The binder covers a mostly helical face of Globin-3, a globin from flukes of the family Paramphistomidae. This surface mixes nonpolar side chains with polar and charged ones, and takes in a short stretch of loop.

The target sequence is MTLTKHEQDILLKELGPHVDTPAHIVETGLGAYHALFTAHPQYIIHFSRLEGHTIENVMQSEGIKHYARTLTEAIVHMLKEISNDAEVKKIAAQYGKDHTSRKVTKDEFMSGEPIFTKYFQNLVKDAEGKAAVEKFLKHVFPMMAAEI

The starting design, a 94-residue minibinder, is MIETLKQVLQDFFKDEGLDEKLLDDYISRMEEVAKKAKNKTISEEAADKEADKIGEEMVQKIAKANPDLSEEGMKKVRLVIRFEKVYIMWLASR

The binder's first and fourth helices lie against the target. All structures and binding outcomes here come from computation, and none has been measured. Each candidate is compared with the current lead, which changes only when a candidate beats it. Substituted residues are always the binder's, and the residues they touch are the target's.

The first candidate changes Leu79 to Gln in the fourth helix, where leucine rests against Pro41 and Ile55. The binder's predicted grip loosens. No reliable pose emerges, but a polar amide is probably a poor match for these nonpolar neighbours.

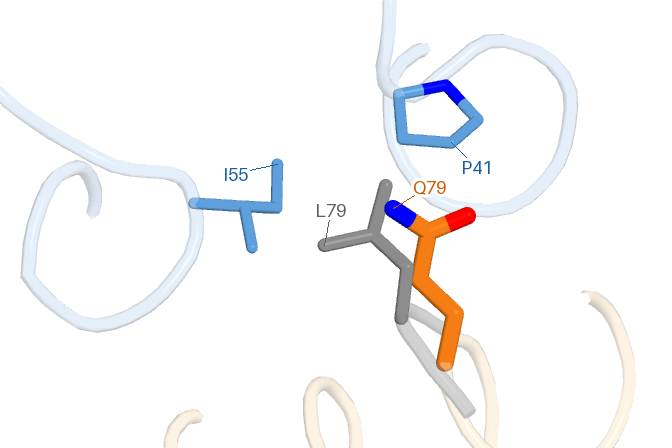
Leu79 to Gln beside Pro41 and Ile55, with the old side chain gray, the new one orange and target residues blue. Dashes in these pictures mark polar contacts in a single prediction; the description keeps to bonds found in a majority of the models.

Next comes Phe83 to Met, replacing a ring that contacts His34, Phe37, Thr38, Ile55 and Met59. The predicted effect on binding is about neutral, and the lead stays. Methionine keeps Phe37, Thr38 and Ile55, and new contacts elsewhere, such as binder Val80 with Thr38, may offset the rest.

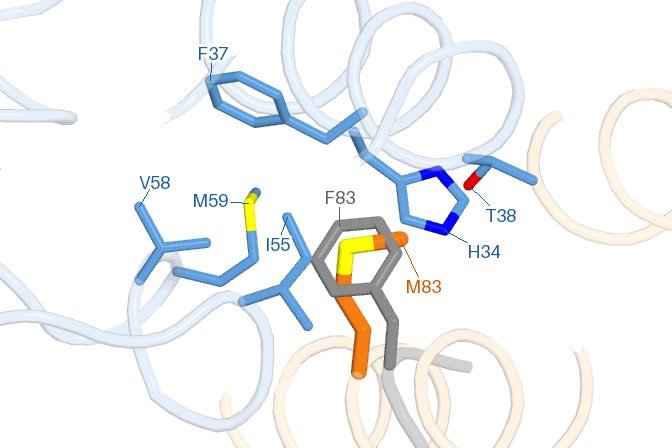
Phe83 to Met among His34, Phe37, Thr38, Ile55 and Met59.

In the first helix, Gln7 to Leu replaces a residue that lies against Lys118. The model classes this mutant as affinity-enhancing, and it becomes the current lead. Leucine sits against Asn122 instead. Its liking for helices may help, though the contacts offer no clear explanation, and binder Arg94 even loses its salt bridge to Glu27.

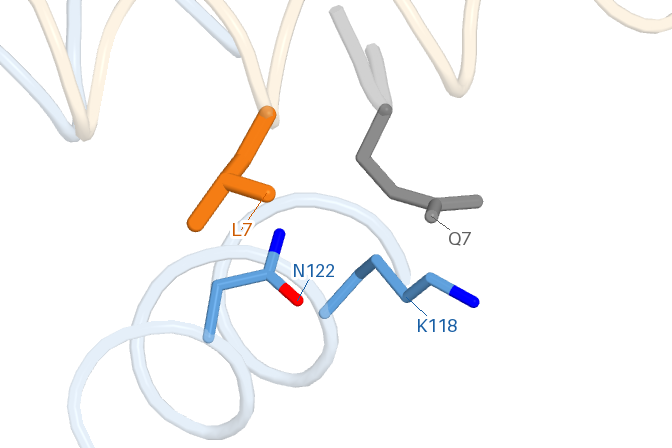
Gln7 to Leu near Lys118 and Asn122.

Tyr87 to His alters a fourth-helix residue that leans on His34 and Met59. The computed grip becomes much looser. The model cannot place this binder with confidence; the smaller, more polar ring may cover that patch poorly.

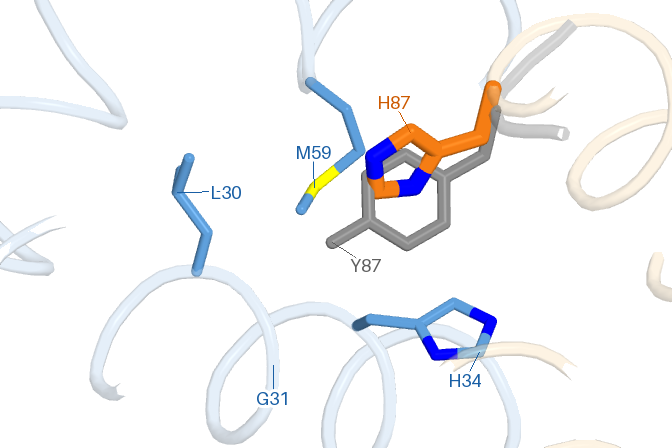
Tyr87 to His, overlaid on the lead's pose, near His34 and Met59.

Phe83 to Thr returns to the ring nestled between Phe37, Ile55 and their neighbours. The modelled effect is strongly negative, with no dependable pose. Threonine is short and partly polar, and probably cannot fill the space as methionine can.

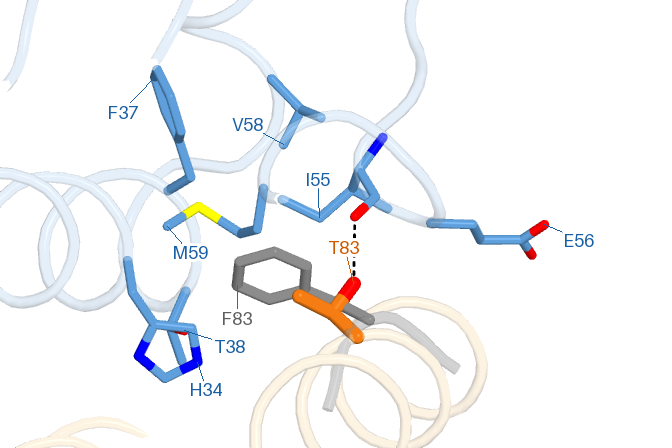
Phe83 to Thr among His34, Phe37, Thr38, Ile55 and Met59.

A double substitution pairs Asp11 to Met, where the first helix forms a salt bridge with Lys118, and Phe83 to His in that same pocket. The mutant is predicted to be strongly affinity-reducing, and its pose is uncertain. Either the lost charge or the polar ring in a greasy site could be responsible.

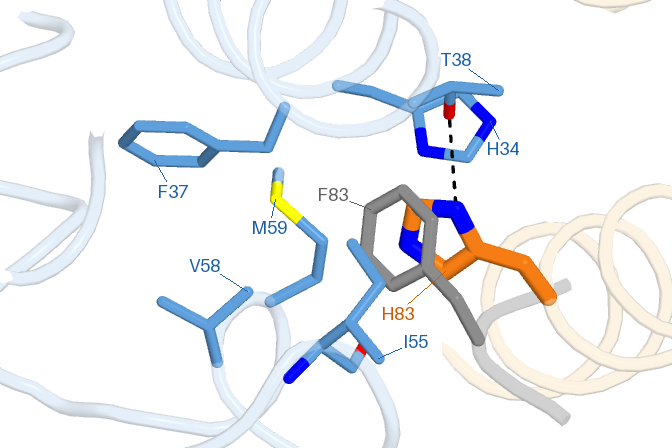
Phe83 to His among His34, Phe37, Thr38, Ile55 and Met59.

Tyr87 to Ser and Trp90 to His change neighbouring turns of the fourth helix, which contact His34 and Met59, and Gln60, respectively. The predicted hold on the target weakens. His90 still meets Gln60, while Ser87 hardly reaches its partners. That suggests lost packing at 87, though the two substitutions cannot be separated.

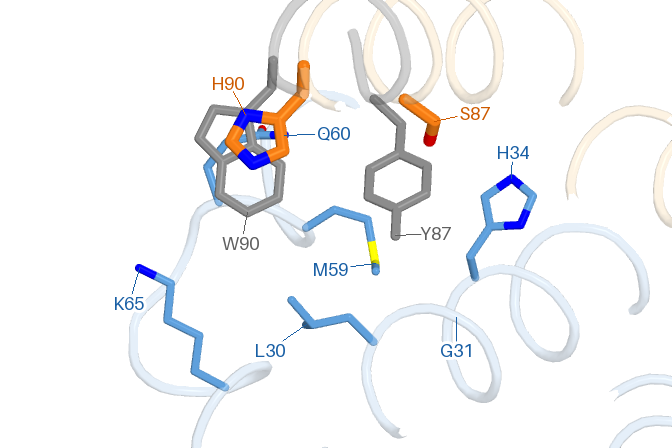
Tyr87 to Ser and Trp90 to His near His34, Met59 and Gln60.

Leu5 to Phe changes a first-helix side chain that touches His34. The effect on predicted binding is strongly positive, making this the current lead. Phe5 keeps the same partner, and binder Lys76 and Val80 pick up Pro41. A broad, flat ring plausibly covers the histidine better than leucine does.

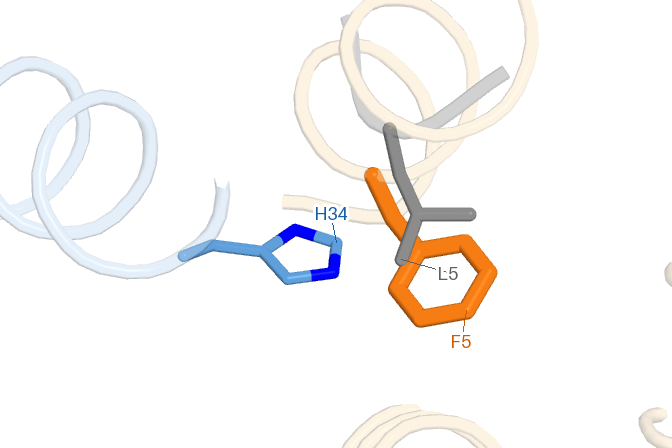
Leu5 to Phe beside His34.

The next candidate combines Val86 to Tyr, next to Glu56, with Trp90 to Tyr, next to Gln60. It is classed as improving computed affinity and takes over as lead. Both tyrosines keep those partners, and binder Arg82 shifts its packing from Glu56 to Ile55. A ring tipped with a hydroxyl may suit this polar edge, but neither substitution can be credited alone.

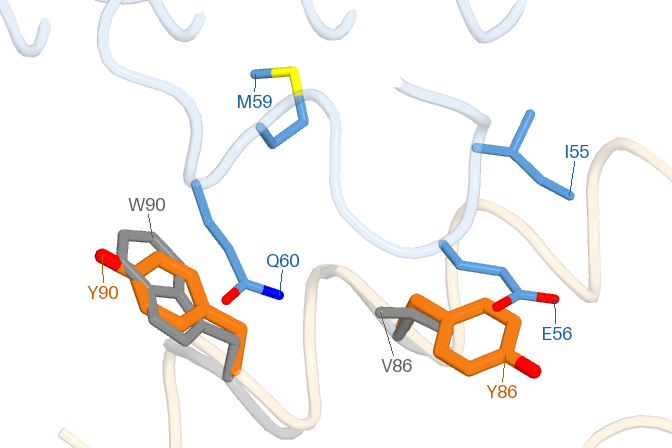
Val86 to Tyr and Trp90 to Tyr near Glu56 and Gln60.

Phe83 to Leu puts another side chain into the pocket lined by His34, Phe37, Thr38, Ile55 and Met59. The modelled grip slackens greatly. Leucine touches all the same residues, so these contacts do not explain the drop. Perhaps its branched shape fits less well than a flat ring or flexible methionine.

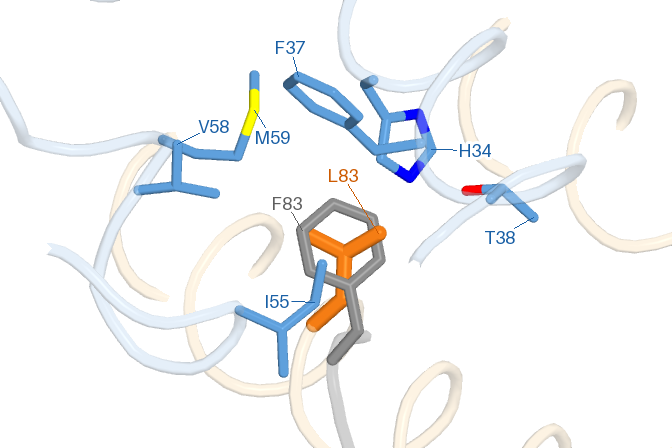
Phe83 to Leu among His34, Phe37, Thr38, Ile55 and Met59.

Leu79 to Gln is now tried on the current lead, where leucine still contacts Pro41 and Ile55. The predicted effect is sharply negative. Glutamine keeps Pro41 but loses Ile55, supporting the idea that this spot needs nonpolar packing.

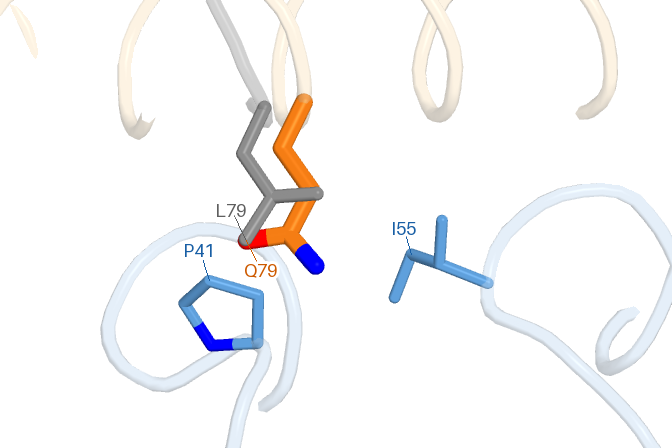
Leu79 to Gln beside Pro41 and Ile55.

Leu79 to Gln and Phe83 to Leu together change adjacent turns that share Ile55 as a partner. The model rates the mutant as greatly reducing affinity. Gln79 again misses Ile55 while Leu83 keeps the pocket contacts, and neither substitution rescues the other.

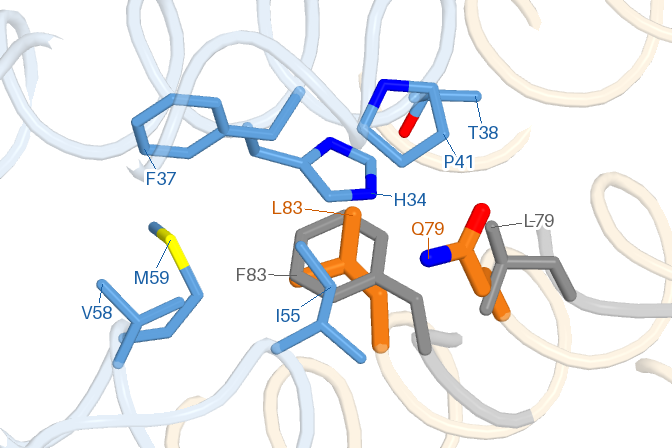
Leu79 to Gln and Phe83 to Leu near Phe37, Pro41, Ile55 and Met59.

Glu84 to Phe replaces a fourth-helix residue that hydrogen-bonds to His34 and Thr38. The computed grip is far weaker. Phenylalanine only grazes His34, the binder shifts, and its Lys76 loses a hydrogen bond to the Ala39 backbone. The bulky ring cannot replace the polar links that probably hold this helix in position.

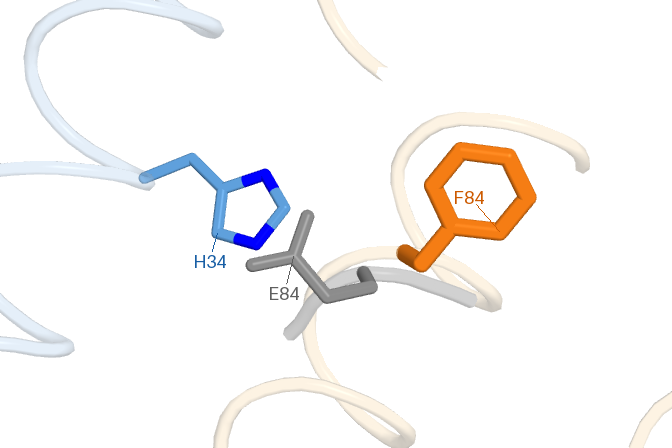
Glu84 to Phe near His34, with the lead overlaid on the new pose.

Glu84 to Asn changes the same link to His34 and Thr38. Its effect on modelled binding is roughly neutral, so the lead is unchanged. Asparagine makes both hydrogen bonds, suggesting that these matter more than the negative charge.

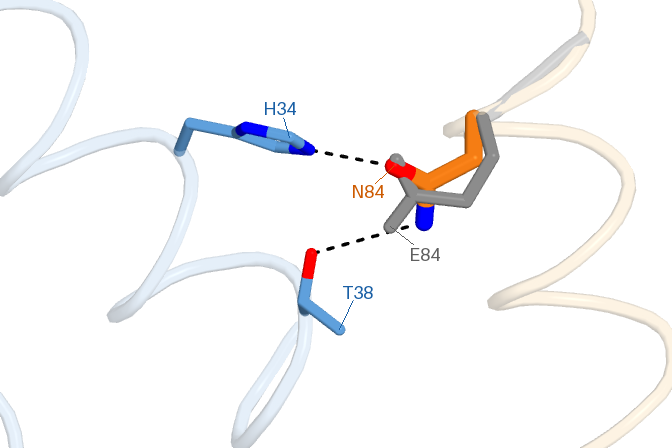
Glu84 to Asn beside His34 and Thr38.

Asp15 to Tyr, at a first-helix salt bridge with Lys118, comes with Glu84 to Arg, at the hydrogen bonds to His34 and Thr38. The mutant falls in the strongly affinity-reducing class by prediction, without a trustworthy pose. Tyrosine cannot form the salt bridge and arginine may be too long for its site, but their shares of the loss are unknown.

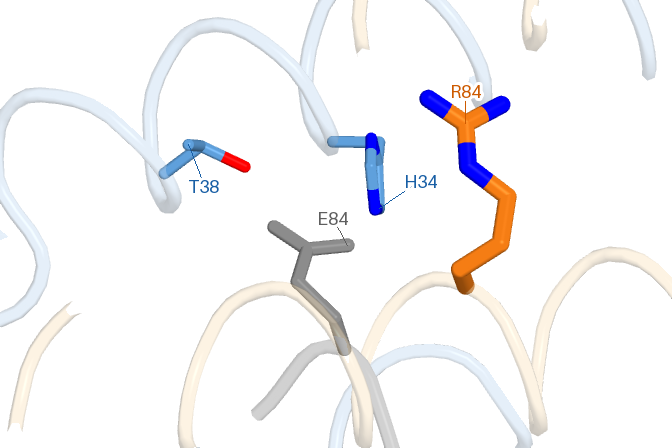
Glu84 to Arg beside His34 and Thr38.

Phe5 to His swaps the ring lying against His34. The binder's expected grip loosens sharply. His5 makes only marginal contact there, so a larger, less polar ring seems to matter more than aromaticity alone.

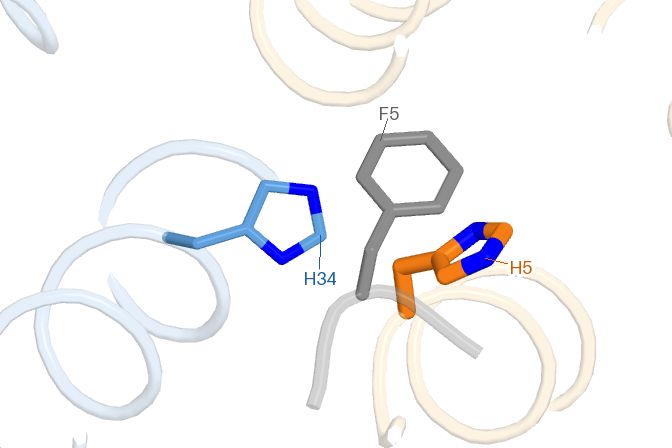
Phe5 to His beside His34.

Asp15 to Gln changes only the residue paired with Lys118. The predicted effect on binding is heavily negative. Gln15 instead rests on Ala39 and hydrogen-bonds to its backbone. Binder Asp11 gains a salt bridge to Lys118, but binder Lys14 also comes close to that lysine. The lost charge and this repulsion probably outweigh the new bonds.

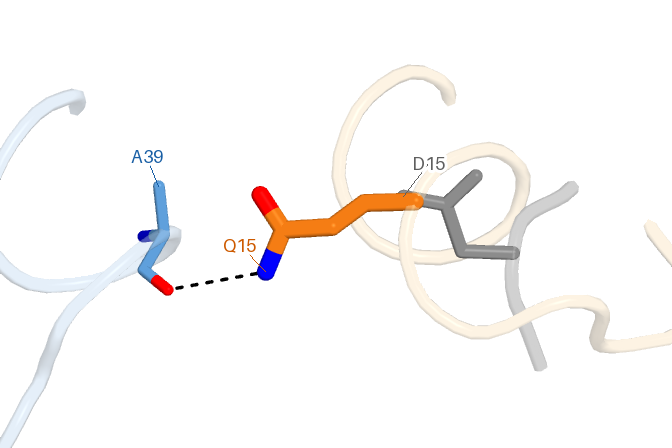
Asp15 to Gln near Ala39, with the lead overlaid on the new pose.

The best design overall carries Leu5 to Phe, Gln7 to Leu, Val86 to Tyr and Trp90 to Tyr. It is predicted to bind far better than the start, with a confidently modelled interface, although Leu7 no longer shows a direct contact.

Its sequence is MIETFKLVLQDFFKDEGLDEKLLDDYISRMEEVAKKAKNKTISEEAADKEADKIGEEMVQKIAKANPDLSEEGMKKVRLVIRFEKYYIMYLASR

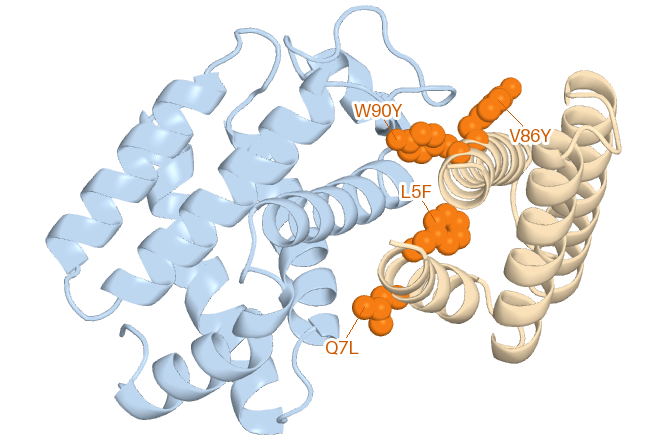
The final complex, with the target pale blue, the binder pale orange and side chains that differ from the start as orange spheres.

The predictions favor a binder that covers the target's His34 and the nonpolar patch of Phe37, Pro41, Ile55 and Met59 with large, well-fitting side chains. That means phenylalanine at binder position 5, leucine at 79, phenylalanine at 83 and tyrosine at 87. Methionine at 83 is tolerated in the starting design.

Around that core, they favor a hydrogen-bonding residue at 84, glutamate or asparagine, for the target's His34 and Thr38, and a negative charge at 15 for its Lys118. Tyrosines at 86 and 90, as a pair, suit the edge formed by Glu56 and Gln60. The things to avoid are smaller or more polar residues at 5 and 87, glutamine at 79, threonine or even leucine at 83, a bulky nonpolar ring at 84, and removing the charge at 15.